# Mutating a nanobody against a DUF6898 protein

The target was a bacterial DUF6898 domain-containing protein.

Target sequence: MTDNPLKNREVIIEFQQIGTIVRVSAMDVKTLTEAIIQGPANTPKPILERNALKKLEYTLKKKGIIPA

Starting nanobody, numbered sequentially rather than by an antibody scheme: QVQLVETGGGLVQPGGSLRLSCTASGFTVSSYLMNWVRQAPGKGLEWLSGISSGNGRTYYADSVKGRFTISRDNAKNTLYLQMNSLQPDDTAVYFCAKARIPIITGNDVRLRDAYWGQGTQVTVSS

Folding the sequences together gives this model.
């Protein structure tokens, strides 16, 4: 049973480099719920995107916005 | 088939205004996050603004906040960008885009699995 809890959700992802660290924000457009991760600036962007989206998924589940 | 057609560009003096239009076919604009982006000569793609599906909540890049206004007319299936206080730095080709997850890095954006039109040229010069 594999599903994508963020399927069809609209999300704005923003990268901000702070020296050797990059901050990645993923914001759920409907609810303005924001999840933030940080990682080394040399981390491949697809990995950072995936991690930010996973944290957003967790946060939306914890807040009861999407099913656990 | 999905199609987006941008119109309304042109030549304008600094301080001037333009309204861009984006007419969609093959989908309903109010059902998706719709975006305006632009590309200046020799530069990457810059995200300007978005309007959410459903309730129509709007979002703006800091560089255009207060000067640009995104809106839509659902009866005409058309997206708009009202641009005021235009400056030479606003010279670019402007695109509307259907993209669910814009990915913004500084002033640049990447649009995954996006549909966008041919663009409309905006030139701001004295």
């Amino acid at each position: 049973m594999t599903d994508n809890p963020l399927k069809n959700r609209e999300v704005i992802i923003e990268f901000q480099q702070i020296g050797t660290i990059v901050r990645v924000s993923a914001m759920d457009v409907k609810t303005l719920t924001e999840a933030i991760i940080q990682g080394p600036a040399n981390t491949p962007k697809p990995i950072l995107e995936r991690n930010a989206l996973k944290k957003l998924e967790y946060t939306l589940k914890k807040k009861g916005i999407i099913p656990a | 088939q999905v199609q987006l057609v941008e119109t309304g560009g042109g030549l304008v003096q600094p301080g001037g205004s333009l309204r861009l239009s984006c007419t969609a076919s093959g989908f309903t604009v109010s059902s998706y996050l719709m975006n305006w982006v632009r590309q200046a000569p020799g530069k990457g793609l810059e995200w300007l603004s978005g309007i959410s599906s459903g309730n129509g909540r709007t979002y703006y890049a800091d560089s255009v906040k207060g000067r640009f206004t995104i809106s839509r007319d659902n009866a005409k299936n058309t997206l708009y960008l009202q641009m005021n206080s235009l400056q030479p730095d606003d010279t670019a080709v402007y695109f509307c885009a259907k993209a669910r997850i814009p990915i913004i890095t500084g002033n640049d954006v990447r649009l995954r699995d996006a549909y966008w039109g041919q663009g409309t040229q905006v030139t701001v010069s004295s």

All structures and effects on binding were predicted by computation, not measured.

## Trial 1: I101R

Introduced into the binder, I101R gave a predicted affinity far below that of the starting design, the initial reference. In CDR3, I101 had packed against target V11 and I13, whereas the arginine variant could not be placed reliably. A charged side chain probably suited this hydrophobic patch poorly.

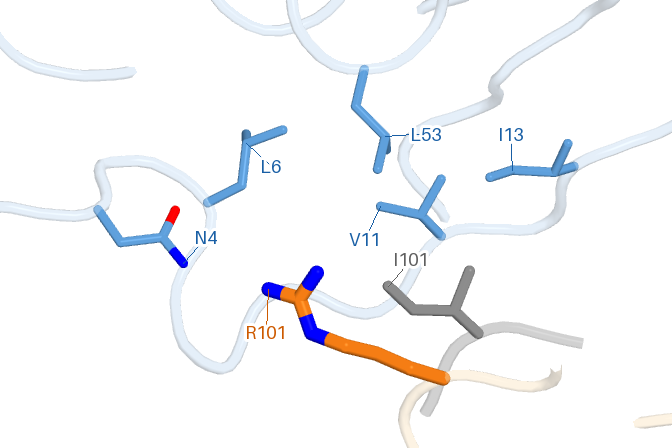
I101R overlaid on the reference pose, with the old side chain gray, the new one orange and target residues, including V11 and I13, blue. Each close-up shows one of several predicted models, with close polar atoms joined by dashes; the text follows the consensus of the predictions, so the two can differ.

## Trial 2: R100G

Due to R100G, the modelled interaction was severely undermined. This CDR3 arginine had hydrogen-bonded to the backbone of target L6 and R9, packed against N8, R9 and E10, and paired its main chain with V11. No dependable pose emerged with glycine, which lacks a side chain and may also have loosened the loop.

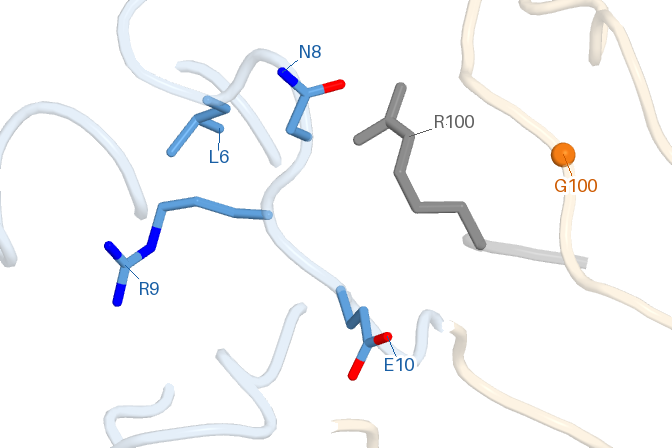
R100G overlaid on the reference pose, with target L6, N8, R9 and E10.

## Trial 3: R57D

Under R57D, predicted binding to the target was greatly impaired. R57 in CDR2 had rested against target L32, and the variant had no well-defined binding mode. Aspartate may have been too short and polar to replace that packing.

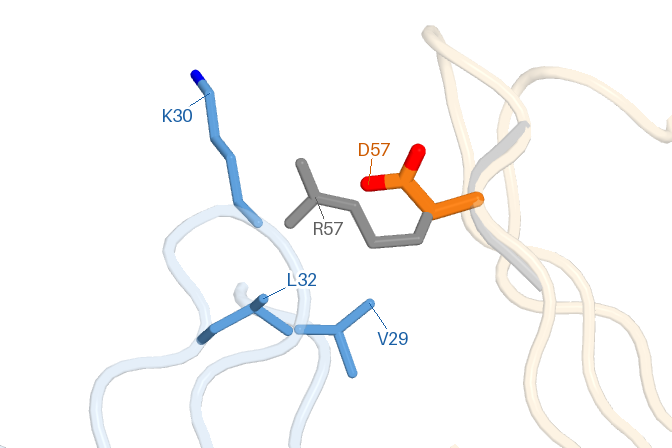
R57D overlaid on the reference pose, with target V29, K30 and L32.

## Trial 4: S52R

Computed binding of the target deteriorated sharply after S52R. The CDR2 serine had only grazed target E10 and V29. Although arginine could in principle pair with that glutamate, the variant's placement was uncertain, perhaps for lack of room.

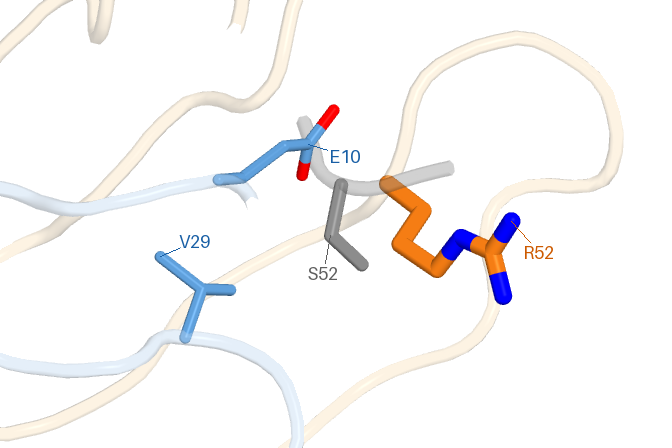
S52R with target E10 and V29.

## Trial 5: R112D

The R112D variant fell far short of the reference in predicted binding. R112 in CDR3 had made only marginal contact with target E49, yet reversing its charge left no convincing complex. Repulsion between aspartate and the glutamate was a plausible cause.

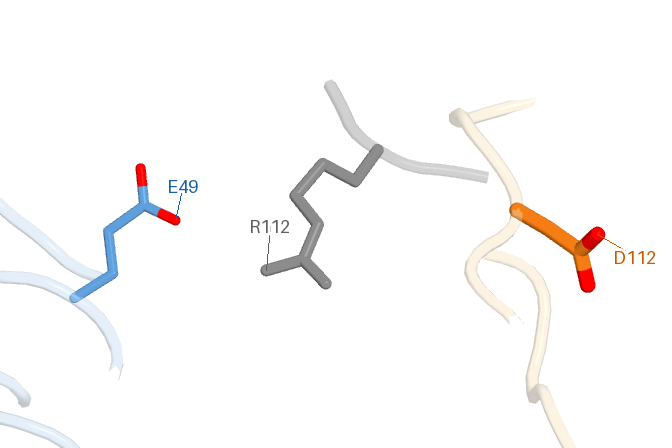
R112D overlaid on the reference pose, with target E49.

## Trial 6: R110Y

Against the reference, R110Y was predicted to bind more strongly. R110 in CDR3 had formed a salt bridge with target E49, while the tyrosine made no persistent target contact. Elsewhere, binder T105 gained packing against target K45, and binder I103 lost its contact with target E49.

These contacts did not readily explain the gain, though the loop may have settled differently against the target's helical surface. The R110Y design became the reference.

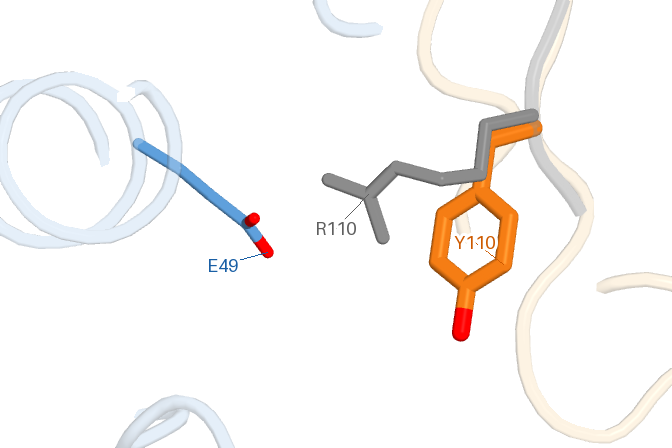
R110Y with target E49.

## Trial 7: I101H

Introduced into the new reference, I101H severely compromised the expected affinity. Histidine kept the contact with target V11 but touched K7 instead of I13. Neighbouring binder R100 lost its hydrogen bond to the backbone of target R9 and its packing against E10. As with arginine, a more polar residue seemed a poor substitute for isoleucine here.

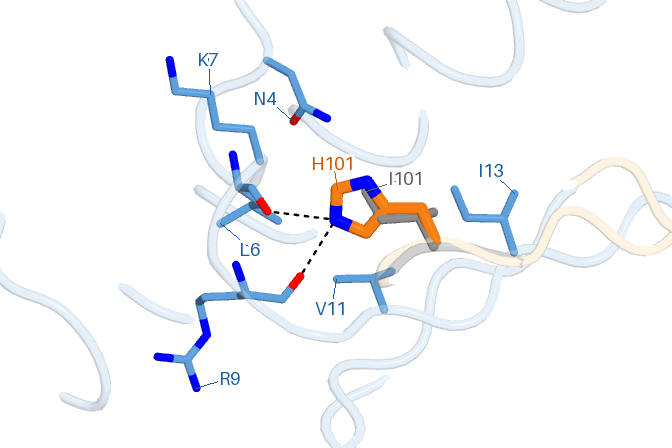
I101H with target residues including K7, R9, V11 and I13.

## Trial 8: S52W

Due to S52W, the predicted interaction was greatly weakened. Tryptophan replaced a serine that lay at the edge of contact with target E10 and V29, and no reliable pose resulted. Like arginine, it may have crowded the space between CDR2 and the target.

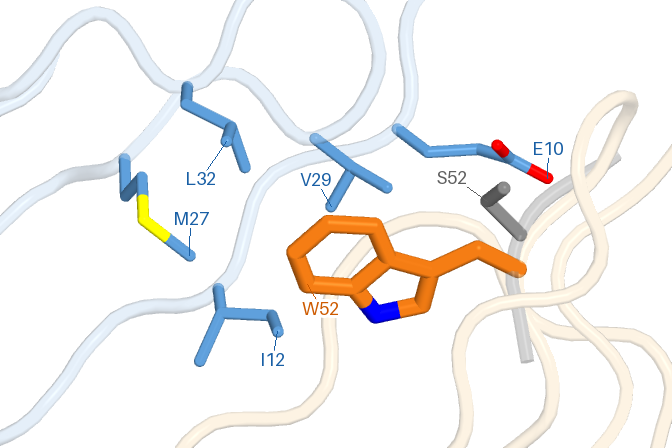
S52W with target E10, I12, M27, V29 and L32.

## Trial 9: N55S

Modelled binding under N55S was heavily impaired. N55 in CDR2 had merely brushed target K30, yet the serine variant could not be positioned with confidence. So faint a contact did not account for the loss.

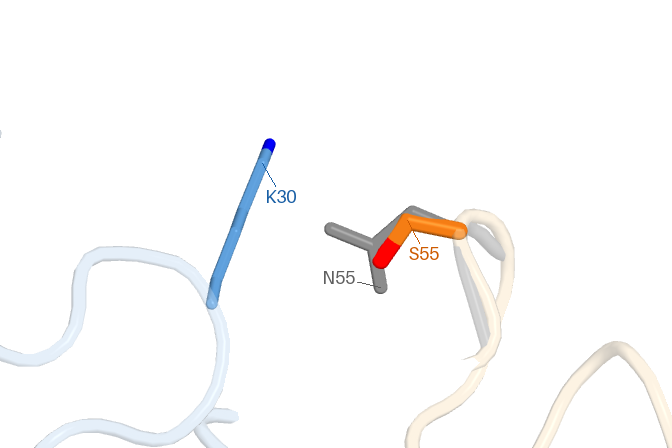
N55S overlaid on the reference pose, with target K30.

## Trial 10: R57W

After R57W, predicted binding of the target deteriorated steeply. Arginine's packing against target L32 gave way to an ill-defined complex. Since neither a small acid nor a large aromatic could substitute, the position probably depended on arginine's flexible reach, its charge, or both.

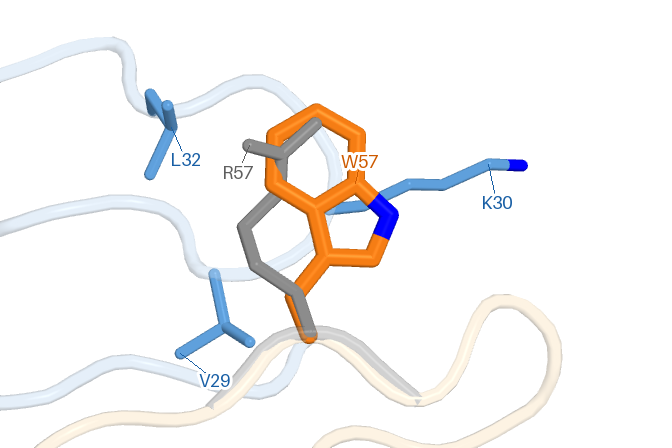
R57W overlaid on the reference pose, with target V29, K30 and L32.

## Trial 11: S52V

The S52V variant's computed binding underperformed the reference by a wide margin. Serine's light touch on target E10 and V29 was again replaced by an uncertain pose. Every replacement tried here was larger than serine and lacked its hydroxyl, suggesting a tight space or a role in shaping CDR2.

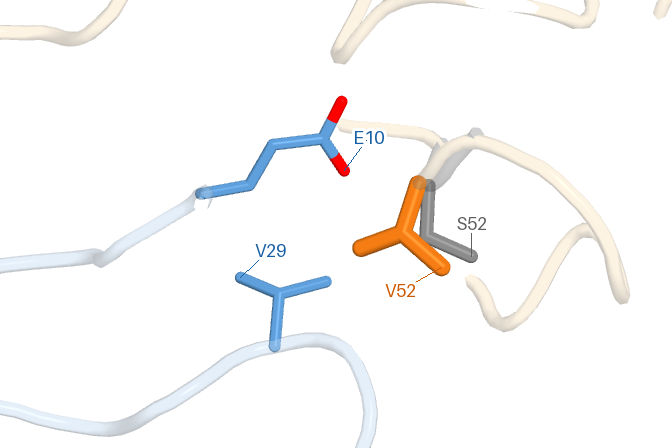
S52V overlaid on the reference pose, with target E10 and V29.

## Trial 12: P102T

Compared with the reference, P102T was predicted to bind far more weakly. The CDR3 proline had packed against target I12 and formed a main-chain hydrogen bond with I13. Threonine, which has the backbone NH that proline lacks, kept that bond and added one to target V11, but lost the packing.

Binder L33 in CDR1 gained contact with target I12, and binder R100 packed against target K7 and bonded to its backbone. In CDR2, however, S53 lost its hydrogen bonds to target E10, and Y59 its bond to the backbone of target V29. The contacts alone did not show why this exchange was so costly.

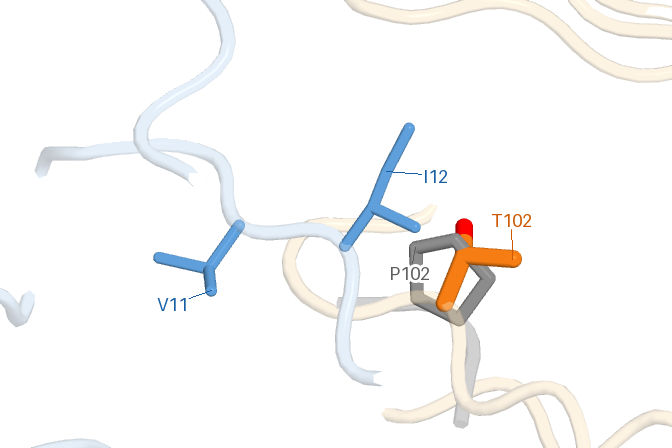
P102T with target V11 and I12.

## Trial 13: R112S

Placed in the binder, R112S gave a much lower predicted affinity. In the reference, which carried R110Y, R112 formed a salt bridge with target E49, whereas serine made no lasting target contact. R112 had apparently taken over the pairing from R110. Because a neutral residue also fared badly, repulsion was probably not the whole explanation for R112D.

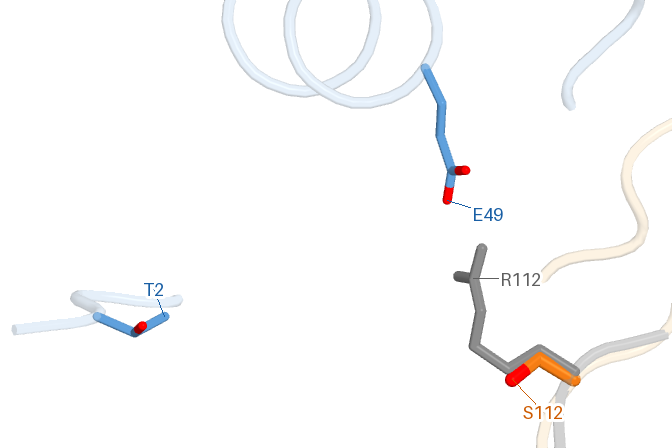
R112S with target T2 and E49.

## Trial 14: R100Y

Owing to R100Y, the computed interaction was badly undermined. Arginine had lain along target N8, R9 and E10 and bonded to the backbone of that loop, while the tyrosine variant found no trustworthy pose. Bulk alone seemed unable to replace a flexible chain tipped with hydrogen-bond donors.

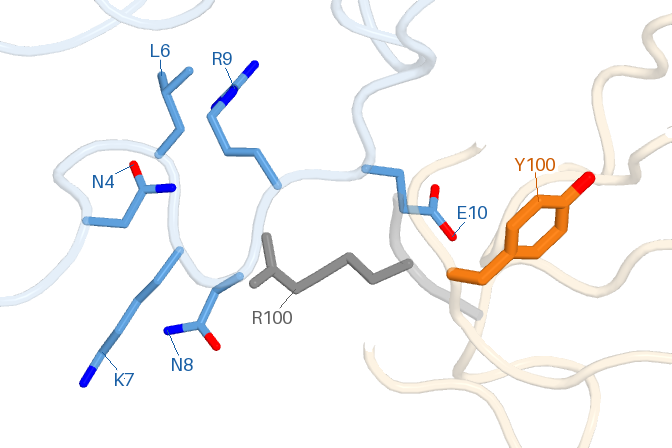
R100Y with target residues including L6, N8, R9 and E10.

## Trial 15: R100E

Under R100E, expected binding was drastically impaired. The variant could not be placed reliably, and a glutamate side chain cannot donate hydrogen bonds to the backbone of target L6 and R9. Together with glycine and tyrosine, this pointed to a need for arginine's guanidinium group.

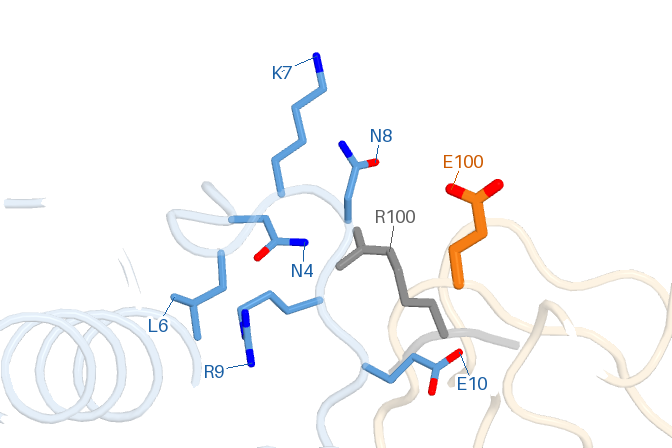
R100E overlaid on the reference pose, with target residues including L6, R9 and E10.

## Trial 16: P102V

Predicted binding of the target improved greatly after P102V. Like threonine, valine gave up proline's packing against target I12 and made main-chain hydrogen bonds with both V11 and I13. Binder L33 gained packing against target I12 and V29, and binder R100 against target K7. Binder S53 and Y59 again lost their hydrogen bonds to target E10 and V29, respectively.

The added backbone bond could not by itself explain the gain, since threonine made it too. Valine has a methyl group where threonine has a hydroxyl, which may have better suited the nonpolar surroundings and helped binder L33 reach target V29. P102V joined R110Y in the reference.

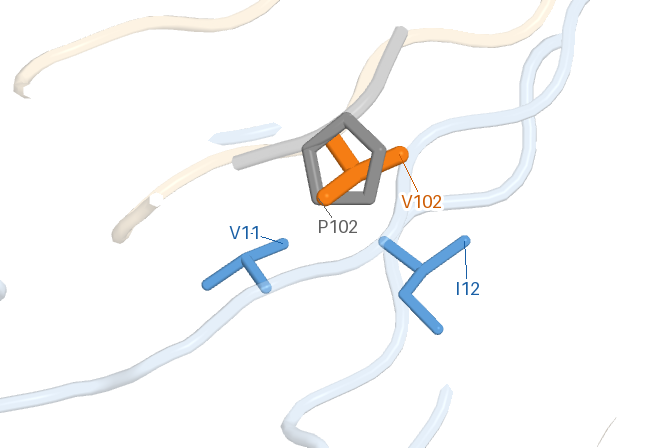
P102V with target V11 and I12.

## Trial 17: V102Y

The V102Y variant's modelled binding trailed far behind the reference. Tyrosine kept the main-chain bonds to target V11 and I13 and gained packing against I12, as did binder I104. Binder Y32 also reached target E10. However, binder L33 lost its packing against target E10 and V29, and binder R57 left target L32. The large ring may have displaced CDR1 and CDR2, and valine was retained.

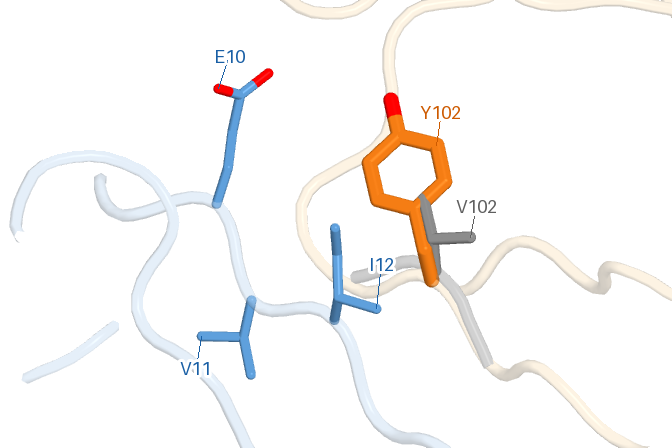
V102Y with target E10, V11 and I12.

## What the target wants from a binder

The best design was R110Y/P102V, with a confidently modelled interface and far better predicted binding than the start.

Final sequence: QVQLVETGGGLVQPGGSLRLSCTASGFTVSSYLMNWVRQAPGKGLEWLSGISSGNGRTYYADSVKGRFTISRDNAKNTLYLQMNSLQPDDTAVYFCAKARIVIITGNDVYLRDAYWGQGTQVTVSS

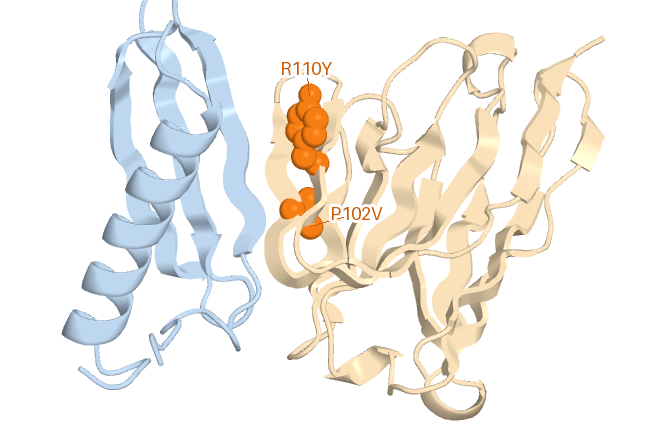
The final complex, with the target pale blue, the binder pale orange and the R110Y/P102V side chains as orange spheres.

The predictions favored a CDR3 that ran along the target's strand, with the main chain of binder R100, V102 and I104 bonded to target V11, I13 and F15. Branched hydrophobic side chains suited this stretch: isoleucine did best at binder position 101 and valine at 102. Binder I103, I104 and T105 added packing, as did L33 and Y59 from the other loops, although none of these was varied.

Around this core, the predictions favored arginine at binder position 100 for the target's loop backbone, at 57 against target L32, and at 112 opposite target E49. Tyrosine was preferred to arginine at binder position 110, despite making no stable target contact.

They disfavored polar or charged replacements at binder position 101, threonine or a bulky ring at 102, and any tested substitute for R57, R100 or R112. Binder S52 and N55 were also best left unchanged, even though they scarcely met the target.